Redesigning a minibinder against an acyltransferase from Akkermansia glycaniphila

The binder covered a mixed surface on its target, the acyl-CoA N-acyltransferase of Akkermansia glycaniphila. One side was a helical stretch from A31 to R43, carrying the charged residues D32, R35, R39 and R43 along with Y33 and F37. Beside it lay strand residues, including I60, G69, Y70, H103, I132 and R139, and loop residues P63, S64, H65 and E133. Enzymes of this family transfer an acyl group from acyl-CoA to an amine.

Target sequence: MLISAARHRDIPALLELAESVRDSFPDYDEADYSRTFRRNIGRGSVLCIRSGATIAAALIYSPSHAAIGYLAVRHTIRRQGLGTALMRAAMESLGHTRPIYLHALRKNDEPGGSLHSFYTSLGFTPAQEETIEGIPYLRWIRHPQAMDAEHT

The binder was a 71-residue minibinder with three helices.

Starting binder sequence: MPDRFAPFENAEALIEWLDAMMLSPESQYRLAGQAMEERPDDPRLVRRLARYRAELREWIREQERRRRRRR

Modelled complex:
């Protein structure tokens, strides 16, 4: 699978992907999503995996703060490792010398569940709960690794 | 009260996090405003808050246009 940075012309396909997985997110609003994609494409922080004319998966991360803001994988191709591949590419770009943060919907975060196992397999640990727009989230943190200190 | 901004090292980190989230302009403006109360001297937050306020104004205008079309 080929991971590449999204471009402005990819926004219609990104919106189609986001709408197709909207059941996994609190609210879908095309204008809000378009604005966020456009902003992050302009700073090079949207990664995607293309499949023909469509986008199979996409991720938004913060380049100066180690945060993952959005991850979507098309429902029909889940469990083919696309989410893992995007996460590893983002984490590699962010490095291992600082913590990496993400927020997962609390309703989808059950001990032993597939989402919980997904983040733990990538080295994240659960942290504190936060409520954003009245919706409970669990913050996850990937702590800095000692191997980065070895290379300095 | 909880310090929801404690993990962020600086204003740039908070701004980058807000930019990467799928949030409404109203939410972005509110969260940036809360950060301004904790770090009022940070010119990056002042600049970012002005941008979010502009986006919120446009969002409100779009909601008003949508209501008129429904009538």
């Amino acid at each position: 699978m080929l991971i590449s940075a999204a471009r402005h012309r990819d926004i219609p396909a990104l919106l189609e992907l986001a709408e197709s997985v909207r059941d996994s997110f609190p609210d879908y609003d095309e204008a809000d999503y378009s604005r966020t994609f456009r902003r992050n494409i302009g700073r090079g922080s949207v990664l995607c995996i293309r499949s023909g004319a469509t986008i199979a998966a996409a991720l938004i991360y913060s380049p100066s703060h180690a945060a993952i803001g959005y991850l979507a994988v098309r429902h029909t191709i889940r469990r083919q490792g696309l989410g893992t591949a995007l996460m590893r590419a983002a984490m590699e770009s962010l490095g291992h010398t600082r913590p990496i943060y993400l927020h997962a919907l609390r309703k989808n975060d059950e001990p032993g569940g597939s989402l919980h196992s997904f983040y733990t397999s990538l080295g994240f640990t659960p942290a504190q709960e936060e409520t954003i727009e009245g919706i409970p989230y669990l913050r996850w943190i990937r702590h800095p690794q000692a191997m980065d200190a070895e290379h300095t | 009260m909880p310090d929801r901004f404690a993990p962020f090292e600086n204003a740039e980190a908070l701004i980058e996090w807000l930019d990467a989230m799928m949030l409404s302009p109203e939410s972005q403006y509110r969260l940036a405003g809360q950060a301004m109360e904790e770090r009022p001297d940070d010119p990056r937050l002042v600049r970012r808050l002005a941008r979010y306020r502009a986006e919120l104004r446009e969002w409100i205008r779009e909601q008003e246009r949508r209501r008129r079309r429904r009538r």

Structures and outcomes alike were computed, not measured: each effect was judged by comparing how a predictive model scored the interfaces. Each mutant was compared with the baseline, meaning the best design up to that point.

1. The first mutant carried M22D, and the replacement was predicted to impair binding severely. In the starting design, binder M22 sat in a loop against target Y33, T36, F37 and Y70. The model could not place D22 reliably. A likely reason is that a small, negatively charged side chain is a poor substitute for methionine beside these aromatic residues. The baseline stayed as it was.

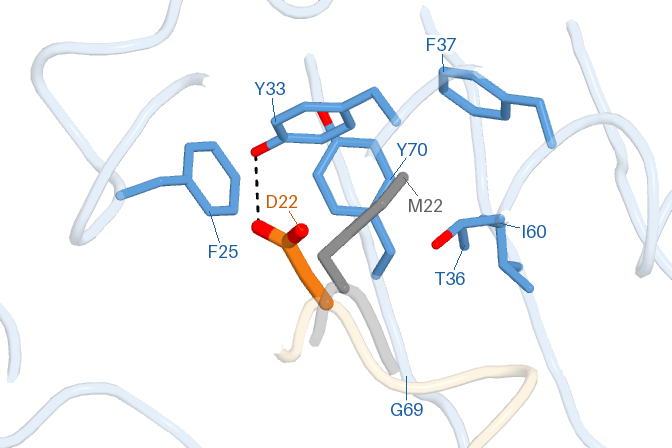
Close-up of M22D, with the old side chain in gray, the new one in orange and target residues including Y33, F37 and Y70 in blue. Here and below, any dashes link polar atoms that lie close in one sampled model; the text counts only contacts that most of the models share.

2. A13S, on the binder's first helix, was predicted to be neutral. A13 had rested against target H65, and S13 did the same. The backbone hydrogen bond from binder E16 to target R43 disappeared, with no visible cost in the ranking. Alanine and serine are close in size, which probably explains the small effect. A13 was retained.

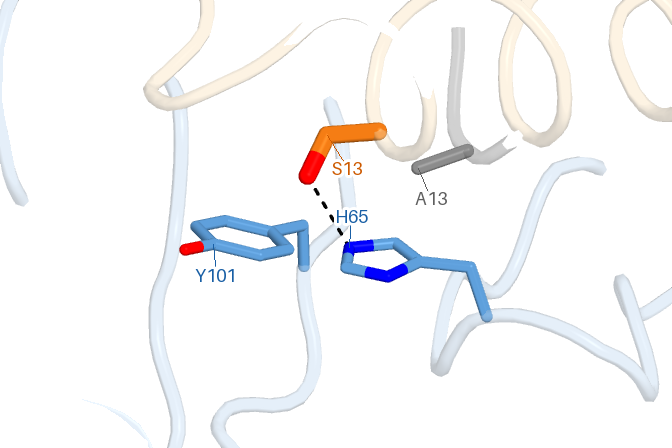
Close-up of A13S, with target residues H65 and Y101.

3. P7Y, in the loop before the first helix, ranked better than the baseline. P7 had touched target Y101 and R139; Y7 kept both and added H65. Elsewhere, binder R30 formed a salt bridge with target E133, and binder L31 also came to rest on E133. The larger aromatic ring probably helped by covering more of the target. This replacement was carried forward, so the baseline now contained Y7.

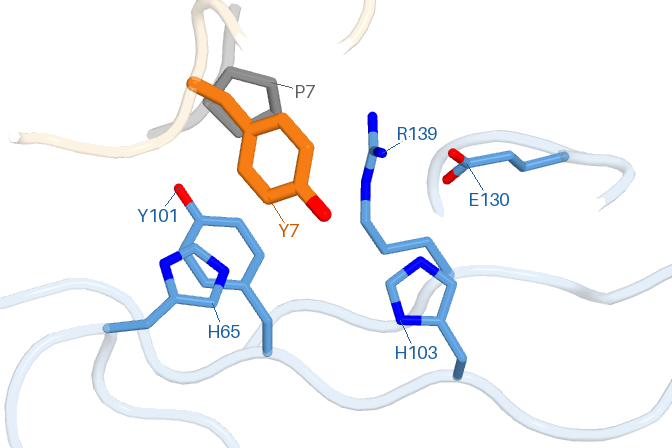
Close-up of P7Y, with target residues including H65, Y101 and R139.

4. E12G, on the first helix, made next to no difference in the prediction. E12 had only grazed target S64, and G12 had no lasting contact at all. Binder Y7 gained a hydrogen bond to target R139, while R30 and L31 no longer rested on target E133. With so little contact at position 12 to begin with, there was probably little to lose. E12 stayed in the baseline.

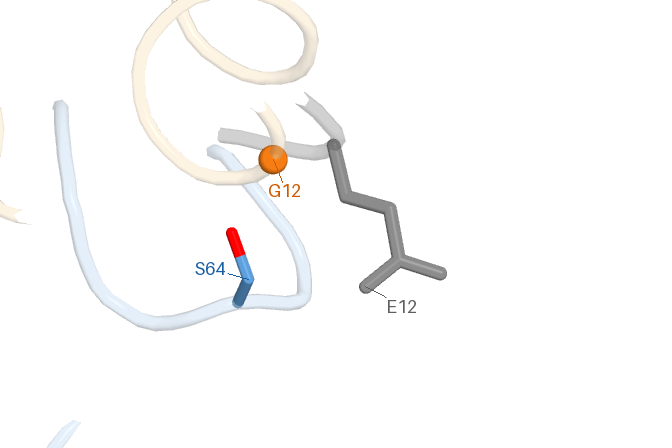
Close-up of E12G, with target residue S64.

5. L31Y, on the second helix, fell far behind the baseline in the prediction. L31 had leaned on target E133. Y31 instead touched target I132, and its side chain formed a hydrogen bond to the backbone of E133, while binder R30 lost its packing against E133. The new contacts look favorable on paper, so they do not explain the drop; the extra bulk of tyrosine may be part of it. L31 was kept.

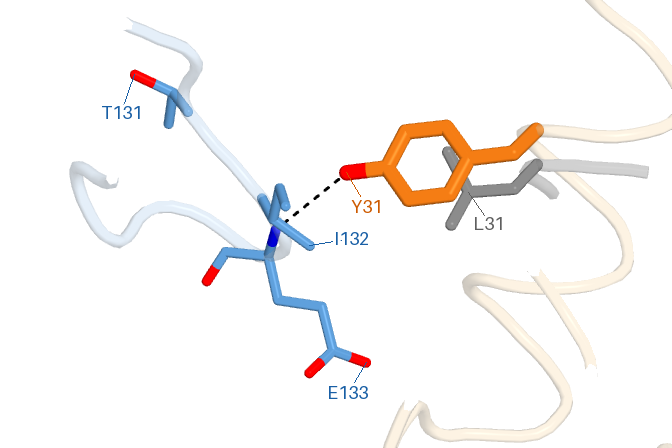
Close-up of L31Y, with target residues T131, I132 and E133.

6. A20I, on the first helix, was predicted to be neutral. A20 had made only slight contact with target T36, N40, I60 and G69. I20 reached more of the strand surface, resting on I60, S62, A67, I68 and G69. Binder E16, however, lost its hydrogen bond to the backbone of target S64. The added apolar contact may have been offset by changes of this kind. A20 remained in place.

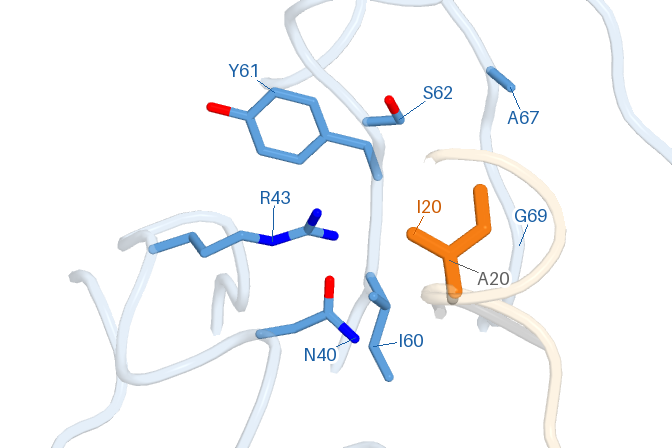
Close-up of A20I, with target residues including I60, S62, A67 and G69.

7. A20R tested the same position and was predicted to be strongly deleterious. In place of alanine's light contacts with target T36, N40, I60 and G69, the model gave no dependable position for R20. Since the bulkier I20 had been tolerated, size alone seems an insufficient explanation; arginine's charge probably suited the neighborhood of I60 and G69 poorly. The baseline did not change.

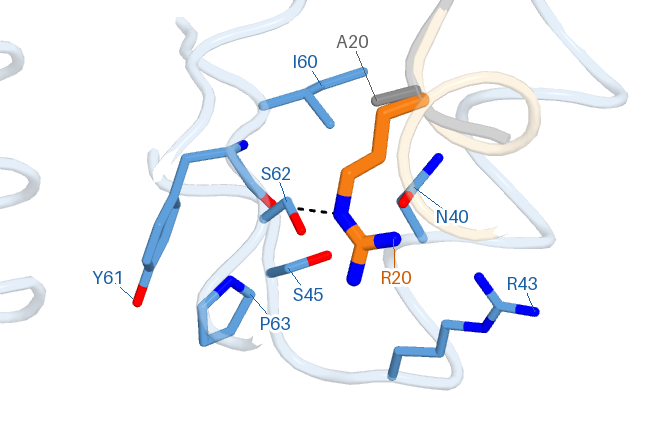
Close-up of A20R, with target residues including N40, R43, I60 and Y61.

8. L23R, in the loop between the first two helices, ranked much worse. L23 had lightly touched target D32 and R35, and R23 could not be placed with confidence. An arginine might have been drawn to D32, but repulsion from R35 may have worked against it. The contacts leave the size of the loss unexplained. L23 was retained.

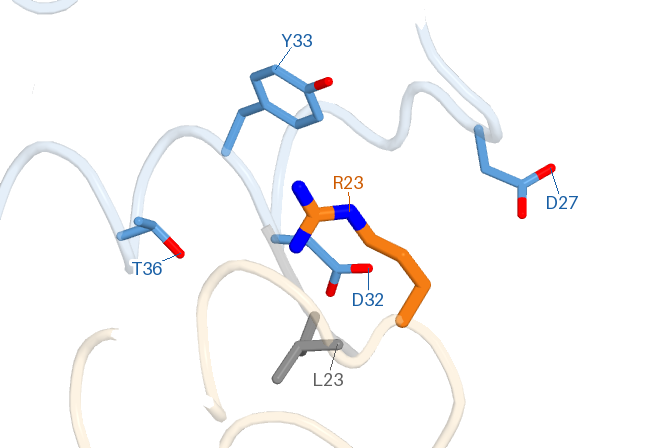
L23R laid onto the earlier design's pose, with target residues D27, D32, Y33 and T36.

9. E9R, in the loop leading to the first helix, came out level with the baseline. E9 had been in slight contact with target R98, its opposite in charge. R9 formed a side-chain hydrogen bond to the backbone of target S64 but placed a second positive charge near R98. The gain and the repulsion plausibly canceled. E9 was kept.

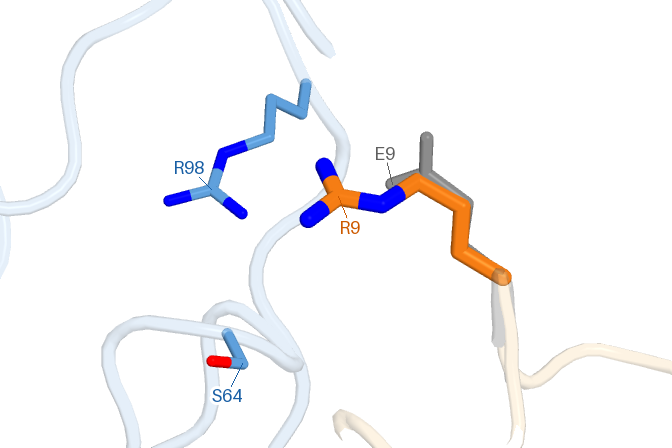
Close-up of E9R, with target residues S64 and R98.

10. S24I, in the same loop as L23, was predicted to impair binding badly. S24 had made slight contact with target D32 and R35, and I24 kept only a faint touch on D32. Binder E55 gained packing on target R35, and binder R66 gained a salt bridge with target D29, yet neither rescued the ranking. An apolar side chain is probably less at home than serine beside these charged residues. S24 stayed.

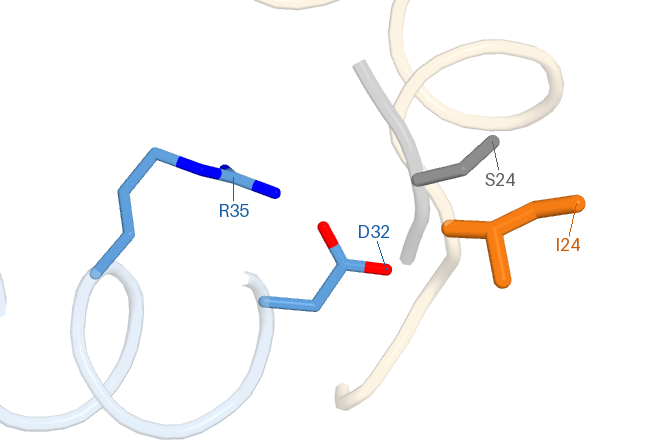
Close-up of S24I, with target residues D32 and R35.

11. E16N, on the first helix, ranked worse than the baseline. E16 had formed a salt bridge with target R43 and hydrogen bonds to S62 and S64. N16 kept a hydrogen bond to S64 and gained one to H65, but lost the link to R43. Asparagine carries no charge, so the missing salt bridge is the likeliest reason. E16 was therefore left alone.

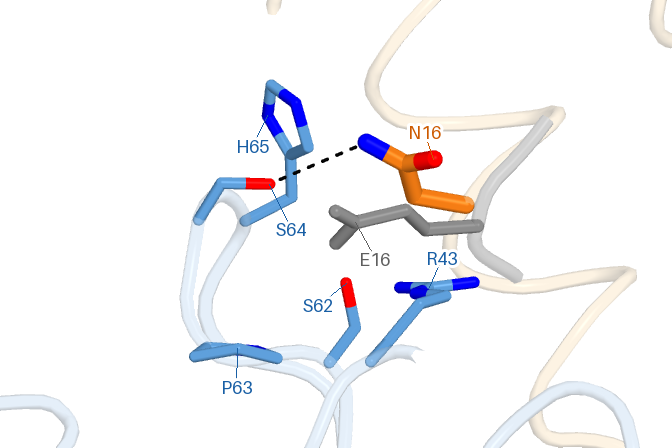
Close-up of E16N, with target residues including R43, S62, S64 and H65.

12. Y7F revisited the residue introduced earlier, and the mutant came out behind in the prediction. F7 still lay against target Y101 and R139 but no longer touched H65. The two side chains differ only by a hydroxyl group, so that polar group appears to matter here, although the baseline showed no hydrogen bond from it. Y7 was retained.

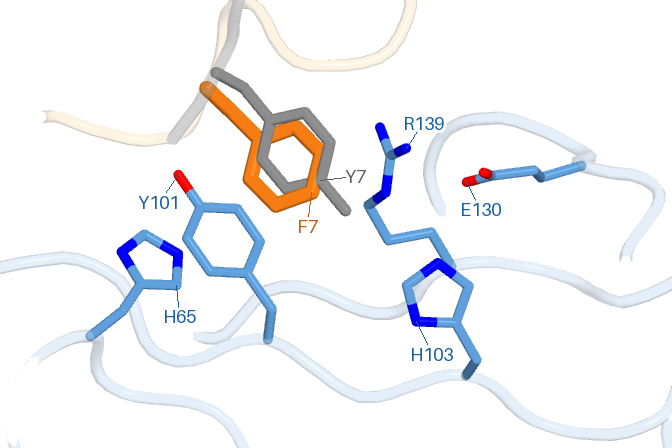
Close-up of Y7F, with target residues including H65, Y101 and R139.

13. E55N, on the third helix, was predicted to be deleterious. E55 had held a salt bridge with target R39; N55 made only slight contact with R35 and R39. Binder R66 gained a salt bridge with target D29, which did not make up the difference. Loss of the negative charge facing R39 is the probable cause. E55 remained.

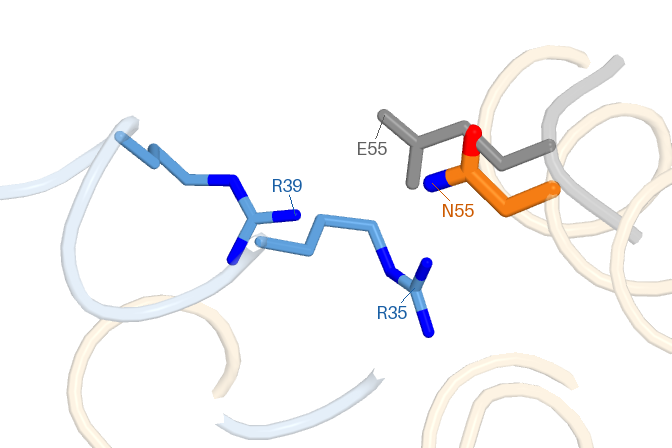
Close-up of E55N, with target residues R35 and R39.

14. E12R returned to position 12 and was predicted to improve binding by a large margin. The local contacts do not explain it: R12, like E12, only grazed target S64. Farther away, binder P25 shifted from target R35 to D32, and binder Q28 gained a hydrogen bond to R35. Because G12 had been neutral, removing the glutamate is not enough to account for the gain. R12 joined Y7 in the baseline.

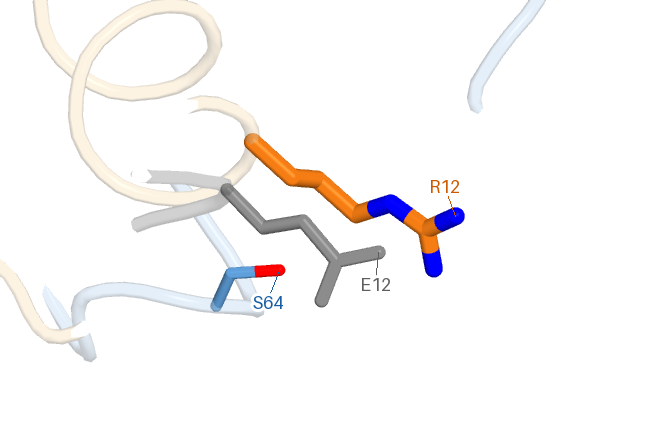
Close-up of E12R, with target residue S64.

15. R4H, near the start of the binder, ranked far worse than the new baseline. The R4 side chain had formed a hydrogen bond to the backbone of target T131; H4 lost it and only brushed E130. Binder E16 also lost its salt bridge with target R43. The shorter histidine probably could not replace arginine's reach. R4 was kept.

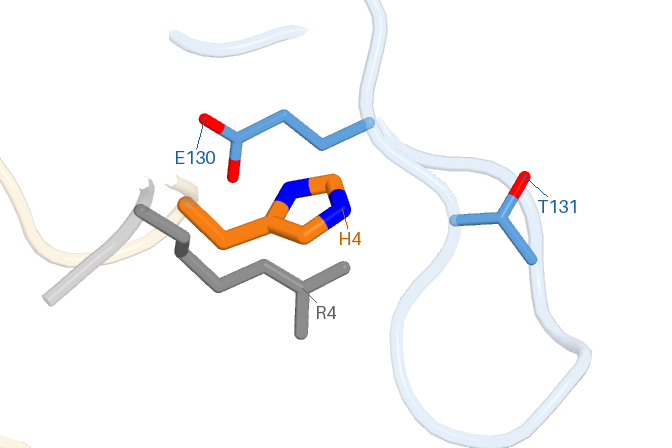
Close-up of R4H, with target residues E130 and T131.

16. Y7L was predicted to be strongly deleterious. In this baseline Y7 rested on target R139, whereas L7 scarcely touched it. Binder A13 also lost its contact with target S64, and E16 its packing on R43. Leucine has neither the aromatic ring nor the hydroxyl of tyrosine, which probably accounts for at least part of the loss. Y7 stayed.

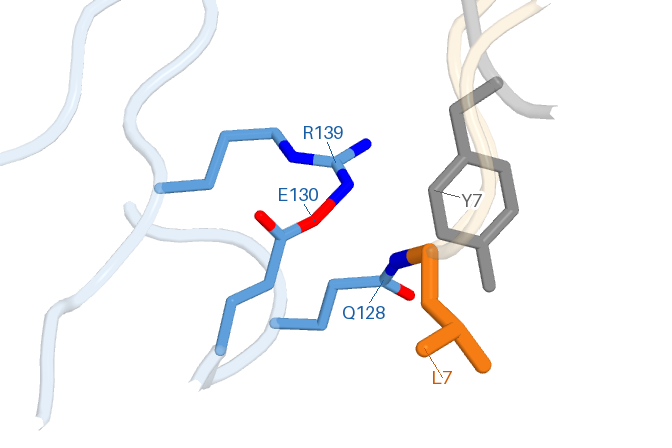
Y7L with the old binder laid onto the new pose, showing target residues Q128, E130 and R139.

17. D19E, on the first helix, came out ahead of the baseline in the prediction. E19 preserved the salt bridges with target R39 and R43 and the backbone hydrogen bond to N40, and it added contact with T36. Binder E16 gained a hydrogen bond to target S62, while Q28 lost its own to R35. The same charge on a longer side chain probably suited this site better. E19 was adopted.

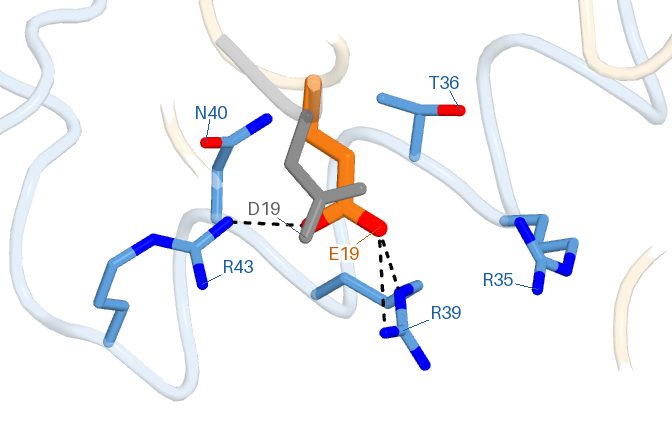
Close-up of D19E, with target residues including T36, R39, N40 and R43.

The best design overall was this last mutant, which combined P7Y, E12R and D19E. It was predicted to bind far better than the starting design, though whether it binds at all is unknown.

Final binder sequence: MPDRFAYFENARALIEWLEAMMLSPESQYRLAGQAMEERPDDPRLVRRLARYRAELREWIREQERRRRRRR

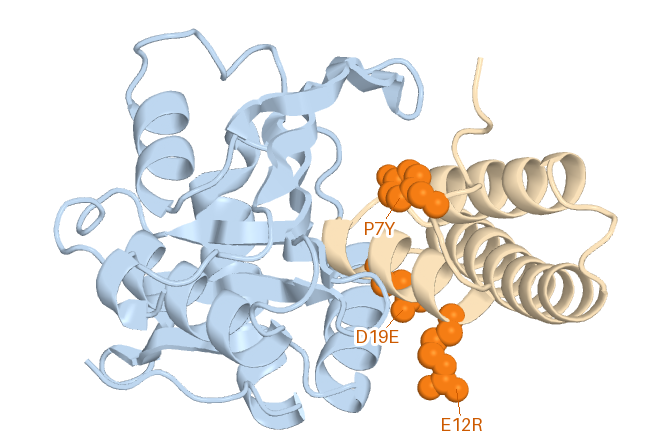
The whole final complex, with the target in pale blue, the binder in pale orange and the side chains that differ from the start as orange spheres.

What the predictions favor is a binder that answers this target's arginines with acids. Glutamates at binder positions 16, 19 and 55 face target R39 and R43; removing the charge at 16 or 55 was costly, and at 19 the longer acid ranked above the shorter one. Position 7 favors tyrosine: phenylalanine, leucine and the original proline all ranked lower. Position 4 favors arginine over histidine, plausibly for its hydrogen bond to the backbone of T131.

Position 22 calls for an apolar side chain against Y33, F37 and Y70, and aspartate there is best avoided. Position 20 accepts alanine or isoleucine but not arginine. Leucine at 23 and 31 and serine at 24 are worth keeping, since the single replacement tried at each fared much worse, for reasons the contacts only partly show. Positions 9 and 13 tolerated the changes tried. Arginine at 12 is strongly favored, but its benefit remains unexplained and is a weaker basis for a general rule.